Student: A histidine flanked by arginines sits on a helix of our target, a MarR family transcriptional regulator from Streptomyces. What does a 64-residue minibinder need to fit there?

Target sequence: MTLMETPQTPGGEETLTIPKLAARAGVSRTLVHRLATNPAEGWPAPRFRPGSSRPEYPVAWFDTYWAQRQARITQGRCTDLQRGPDGA

Starting binder: MSGLSEKERRRAIADILDSMAKIIDDDEGASRSAYVAYDIILNALWPIVQEVEEERLRRLAANQ

Computed backbone of the complex, before any changes:
Amino acid sequence: MTLMETPQTPGGEETLTIPKLAARAGVSRTLVHRLATNPAEGWPAPRFRPGSSRPEYPVAWFDTYWAQRQARITQGRCTDLQRGPDGA
Amino acid sequence: MSGLSEKERRRAIADILDSMAKIIDDDEGASRSAYVAYDIILNALWPIVQEVEEERLRRLAANQ
């Protein structure tokens, strides 16, 4: 179990709030809120700026997560021969 | 008997959830309990709005 309380670290890992992550991915805030709170999606613990209840998540982690998730959607999961789509 | 179709009702609920998310996300003073309440409401309504959100993703993917 990882502590959710992370002090603000200047010059540390860049994080974004959910609306900024949603804008970055071009999707609704509702979807990102759902993904962030769904244990099956494996999101890291939220980080909070001092005095804020607004969850933030590492940008680098999110970019990797989103690329992998979109690749799974694009593949469709109906390919039995491992010939999945050649697109990104 | 004039009302929203089922599809329009689901979309209206999804839009309401987006508005609720915007209110708490844009409020630097929003409490932790506001986020917990939103999460509870979102999880309860997810089966209703899931199709709307999946359609939005398919449209996004088609535009990429």

Tutor: That is target His33, with Arg29 and Arg34 nearby, and the binder faces it with two helices and their connecting loop. All structures and binding effects here are computed, and only experiments could confirm them. Each mutant is compared with the parent sequence, meaning the best design so far.

Student: What does W46E do in the binder's second helix?

Tutor: Predicted affinity falls sharply. Binder Trp46 rests against target Arg34, and with glutamate there the binder cannot be placed reliably. An acid might seem a natural partner for arginine, but the broad aromatic surface probably matters more.

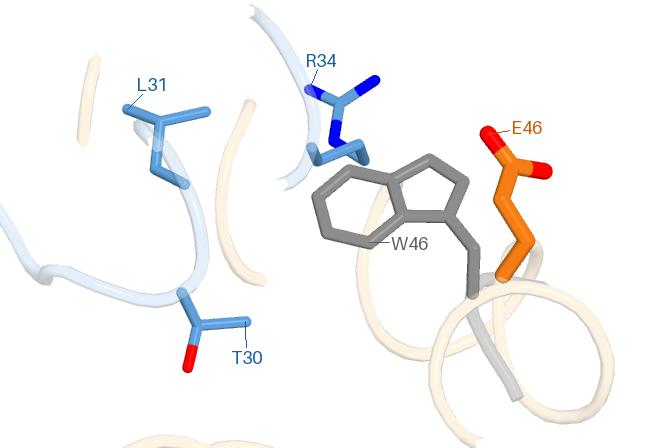
W46E beside target Thr30, Leu31 and Arg34, with the old side chain gray, the new one orange and target residues blue. These views use one predicted model apiece and draw its polar contacts as dashes; the text counts only contacts that most of the models share.

Student: And D39Y, on the same helix?

Tutor: It outperforms the parent sequence in silico and is carried forward. Binder Asp39 lies against target Thr37. Tyrosine keeps that contact and also reaches target His33, packing against it and forming a hydrogen bond, which plausibly explains the gain. Elsewhere, binder Trp46 picks up target Leu31, while binder Tyr35 leaves His33.

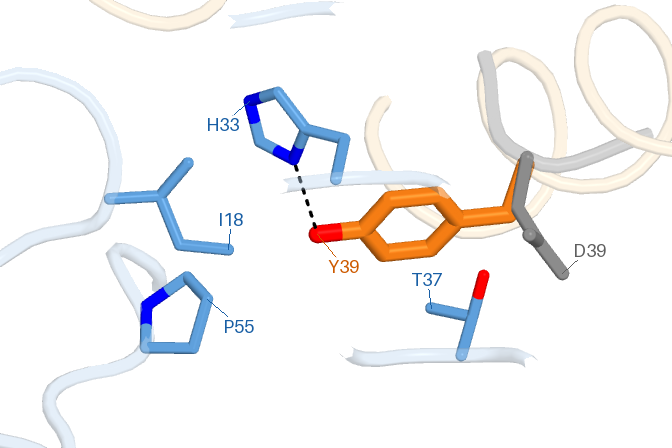
D39Y with target Ile18, His33, Thr37 and Pro55.

Student: What about Y38E, next door?

Tutor: That is predicted to be severely damaging. Binder Tyr38 leans on target His33, and the mutant has no dependable bound arrangement. The likely cause is replacing a ring that covers the histidine with a smaller, charged group that prefers water.

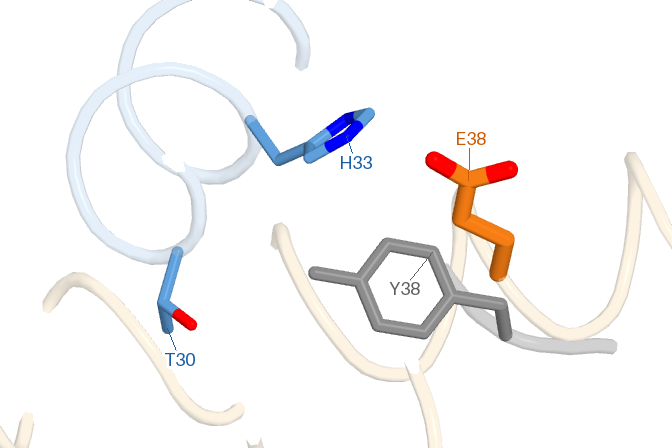
Y38E laid onto the earlier design's pose, with target Thr30 and His33.

Student: How does D26E fare, at the end of the first helix?

Tutor: Computed binding is essentially unchanged, so aspartate stays. Binder Asp26 forms a salt bridge with target Arg29, whereas the longer glutamate only grazes target Arg29 and Arg54. Binder Asp27 gains a backbone hydrogen bond to Arg54, which, along with the retained charge, may compensate.

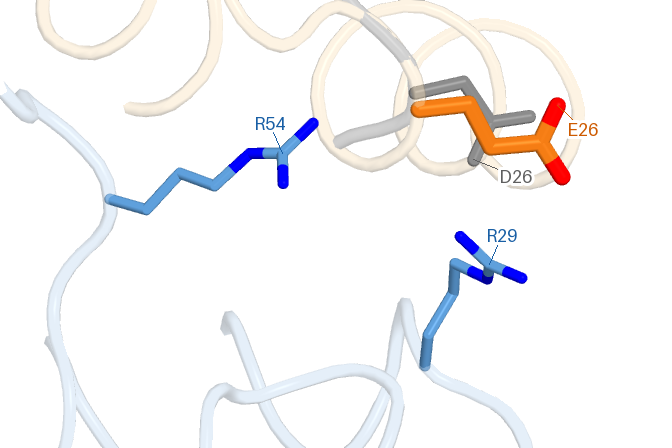
D26E with target Arg29 and Arg54.

Student: And D26Q?

Tutor: Computed binding goes down. The salt bridge to target Arg29 gives way to a backbone hydrogen bond with target Arg54. Glutamine is about the size of glutamate but neutral, so the comparison suggests that negative charge is useful here.

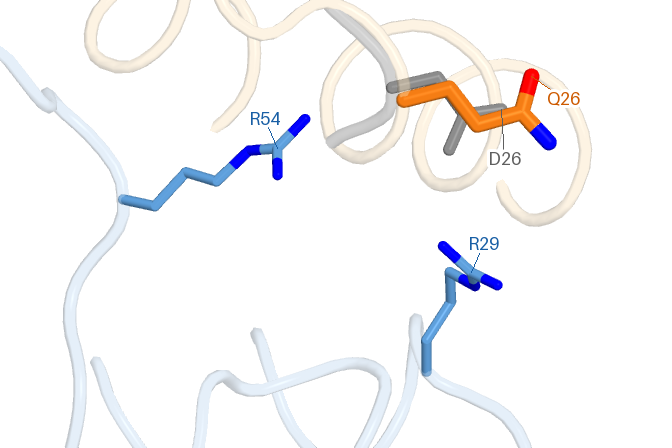
D26Q with target Arg29 and Arg54.

Student: What happens with R32K, early in the second helix?

Tutor: The edit is predicted to be tolerated, with no gain to carry forward. Binder Arg32 makes a backbone hydrogen bond to target Ser53, and lysine does likewise, as one might expect of a main-chain interaction. Binder Trp46 loses touch with target Leu31 at no evident cost.

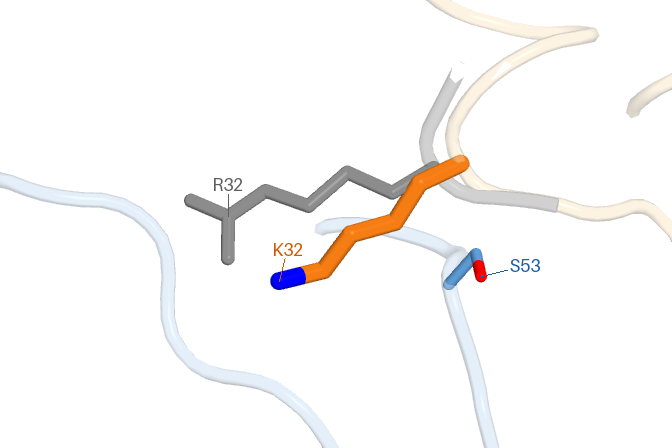
R32K with target Ser53.

Student: What about E28T, in the loop?

Tutor: Predicted affinity holds level, and glutamate remains. In the parent sequence, binder Glu28 only brushes target Arg54. Threonine sits more snugly against it, and binder Arg32 meets target Phe48, but these added contacts bring no clear benefit.

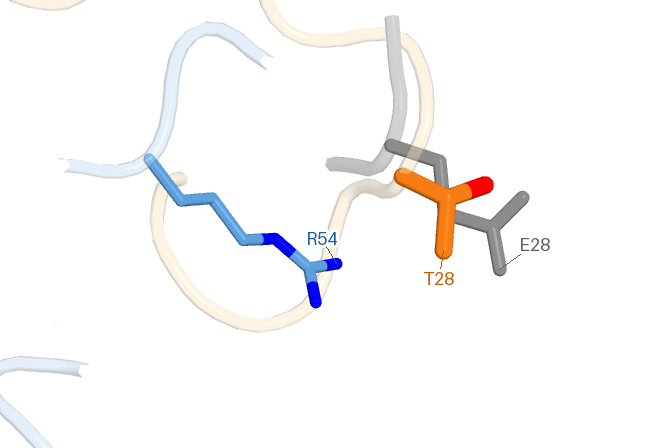
E28T with target Arg54.

Student: Back on the second helix, what does Y38F do?

Tutor: It matches the parent sequence in silico, so tyrosine stays. Phenylalanine covers target His33 as tyrosine does, while binder Arg32 gains target Phe48 and binder Tyr35 returns to His33. Set beside Y38E, this suggests that the ring matters and the hydroxyl is dispensable.

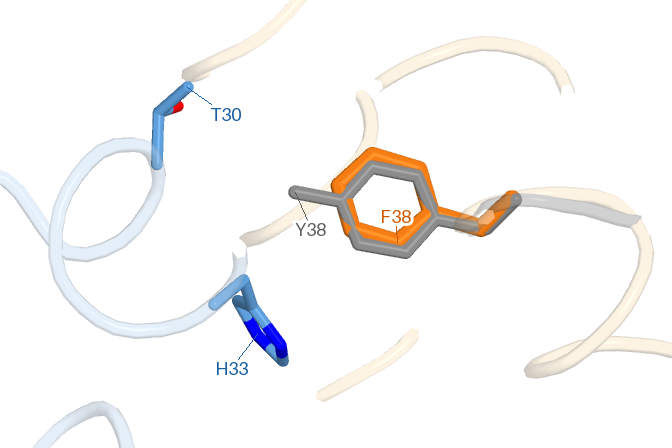
Y38F with target Thr30 and His33.

Student: And L42Q, a turn further along?

Tutor: Computed binding hardly moves, and leucine is retained. Binder Leu42 nestles against target His33 and Arg34. Glutamine keeps Arg34 and shifts toward target Thr30, touching it and hydrogen bonding to its backbone. Other contacts are traded too: for example, binder Tyr38 gains a hydrogen bond to Thr30, while binder Tyr35 loses target Pro55. A flexible polar side chain apparently fits here.

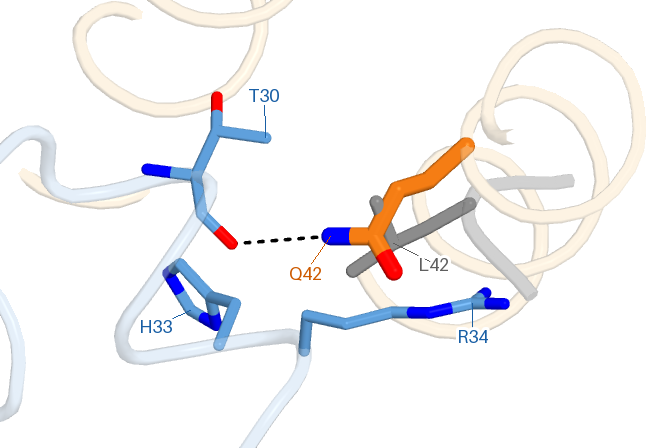
L42Q with target Thr30, His33 and Arg34.

Student: How about L42Y?

Tutor: Predicted affinity falls steeply. Tyrosine keeps leucine's contacts with target His33 and Arg34 and adds a hydrogen bond to target Thr37, so its own contacts do not explain the drop. Further away, new hydrogen bonds appear, but binder Arg32 loses its bond to target Ser53 and binder Trp46 parts from target Leu31. Since leucine and glutamine both fit, the bulky ring may be nudging the binder out of position.

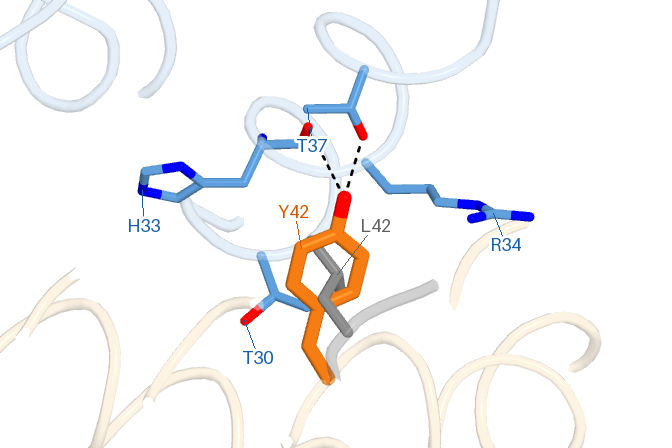
L42Y with target Thr30, His33, Arg34 and Thr37.

Student: What does D26Y do in the first helix?

Tutor: This mutant underperforms in silico. Like glutamine, tyrosine makes a backbone hydrogen bond to target Arg54 and gives up the salt bridge to target Arg29. Both neutral replacements lose ground while glutamate does not, which strengthens the case for an acid.

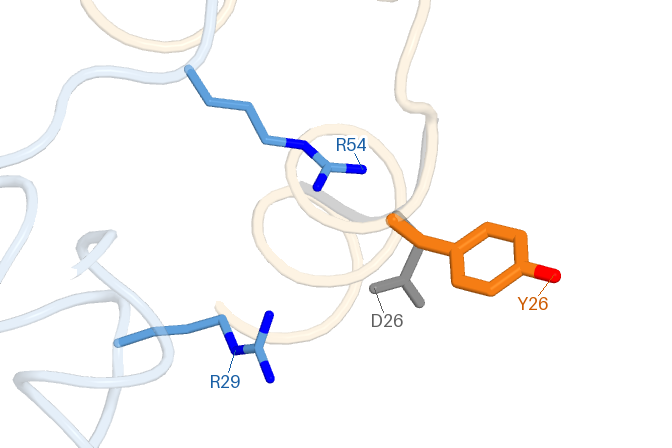
D26Y with target Arg29 and Arg54.

Student: And A61L, near the binder's C-terminus?

Tutor: Predicted affinity rises, and the edit joins D39Y in the parent sequence. Binder Ala61 has no consistent contact with the target, whereas leucine reaches target Gln70 and Ile73. Its longer nonpolar side chain probably extends the buried surface at this end of the helix. Binder Asn43 also gains a hydrogen bond to target Thr37.

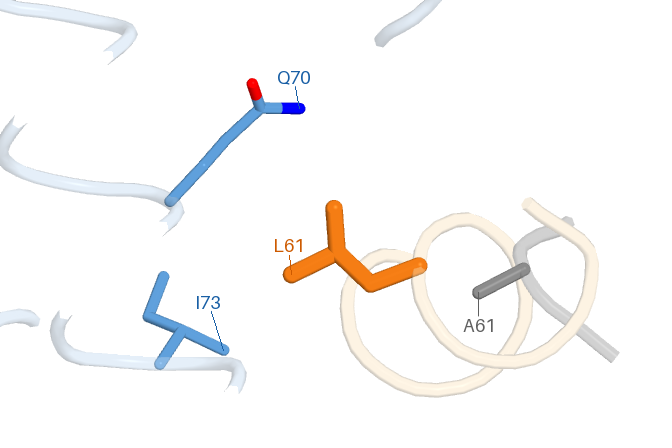
A61L with target Gln70 and Ile73.

Student: What about N43F, in the middle of that helix?

Tutor: It is predicted to be damaging. Binder Asn43 hydrogen bonds to target Arg34 and Thr37. Phenylalanine merely rests on Thr37, and binder Trp46 loses target Leu31. Nonpolar contact seems a poor exchange for the amide's hydrogen bonds.

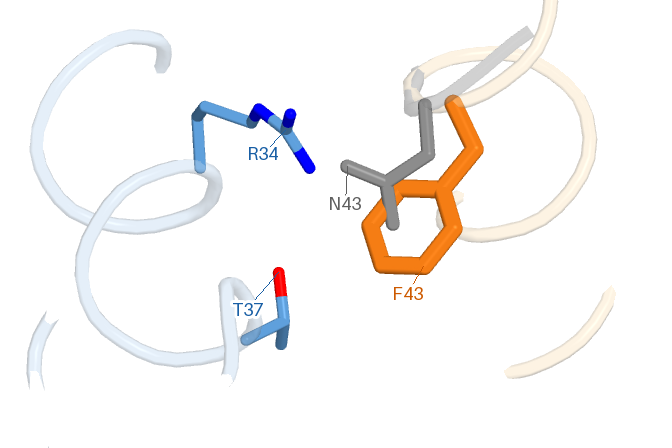
N43F with target Arg34 and Thr37.

Student: How does S31P fare in the loop?

Tutor: Computed binding goes down. Serine and proline both just skim target Ser53, so the local contacts offer little explanation. Binder Leu17 gains contact with target Thr30, while binder Asn43 loses its bond to target Thr37. Proline restricts the backbone and might alter how the loop leads into the second helix.

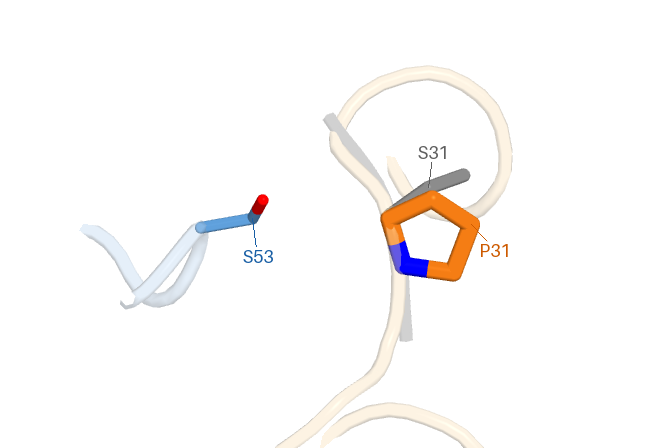
S31P with target Ser53.

Student: And D27N, also in the loop?

Tutor: It underperforms the parent sequence in silico. Binder Asp27 has a backbone hydrogen bond to target Arg54 in the current parent, but asparagine makes only glancing contact. The side chains are similar in shape, so the charge may help hold the loop near that arginine.

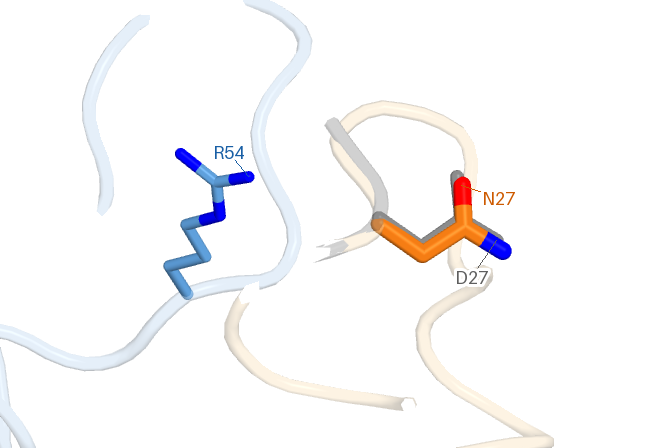
D27N with target Arg54.

Student: What happens with E53Y, on the second helix?

Tutor: The edit is predicted to be advantageous and enters the parent sequence. Binder Glu53 hydrogen bonds to target Ser28, while tyrosine instead lies against target Thr30. An exposed hydrogen bond competes with water, so covering the threonine with a ring may be worth more.

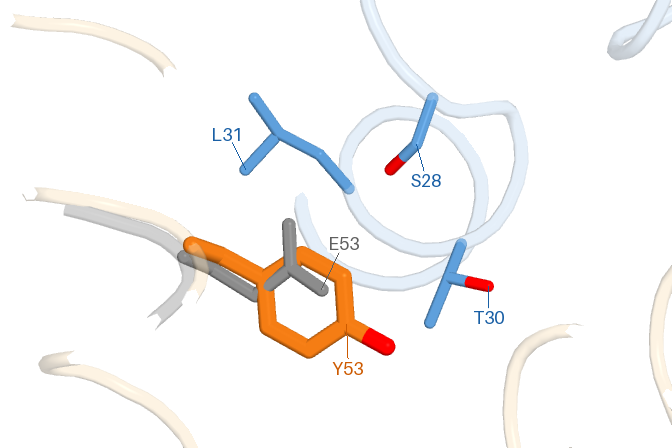
E53Y with target Ser28, Thr30 and Leu31.

Student: And E28A, back in the loop?

Tutor: Predicted affinity stays about the same, so the edit is not kept. Binder Glu28 now rests against target Arg54, which alanine scarcely reaches. Together with E28T, this suggests that the side chain contributes little.

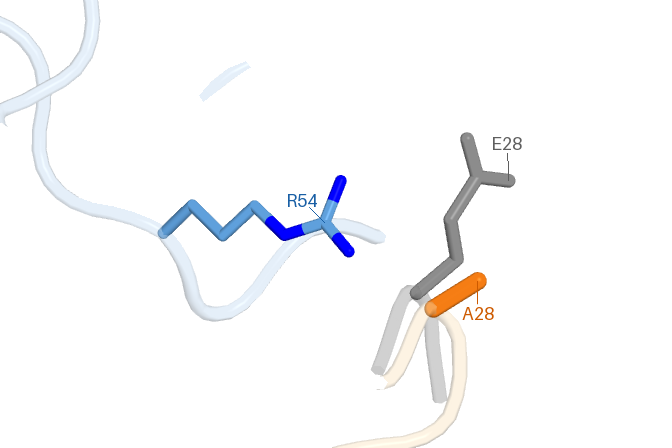
E28A with target Arg54.

Student: Which design comes out best overall?

Tutor: The one carrying D39Y, A61L and E53Y. It far outperforms the starting binder in silico, and its interface is modelled with confidence.

Its sequence is: MSGLSEKERRRAIADILDSMAKIIDDDEGASRSAYVAYYIILNALWPIVQEVYEERLRRLLANQ

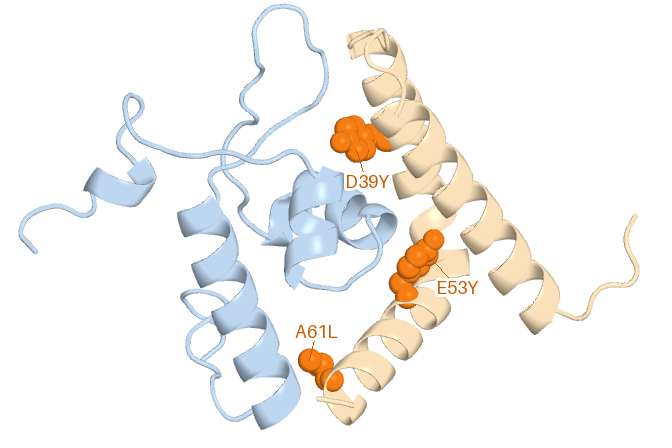
The whole final complex, with the target pale blue, the binder pale orange and the side chains from D39Y, E53Y and A61L as orange spheres.

Student: So what does this target want from a binder?

Tutor: The predictions favor aromatic side chains along the binder's second helix: tyrosine or phenylalanine at 38 against target His33, tyrosine at 39 spanning target His33 and Thr37, tryptophan at 46 on target Leu31 and Arg34, and tyrosine at 53 on target Thr30. Between them, binder position 42 suits a medium-sized residue such as leucine or glutamine, and 43 suits a hydrogen-bonding asparagine. Leucine at binder position 61 extends the interface to target Gln70 and Ile73.

They also favor acids at binder positions 26 and 27, facing target Arg29 and Arg54, while binder position 28 accepts threonine or alanine and 32 accepts lysine. The changes to avoid in the binder are neutralizing those acids, proline at 31, phenylalanine at 43 and, above all, glutamate at 38 or 46 or tyrosine at 42.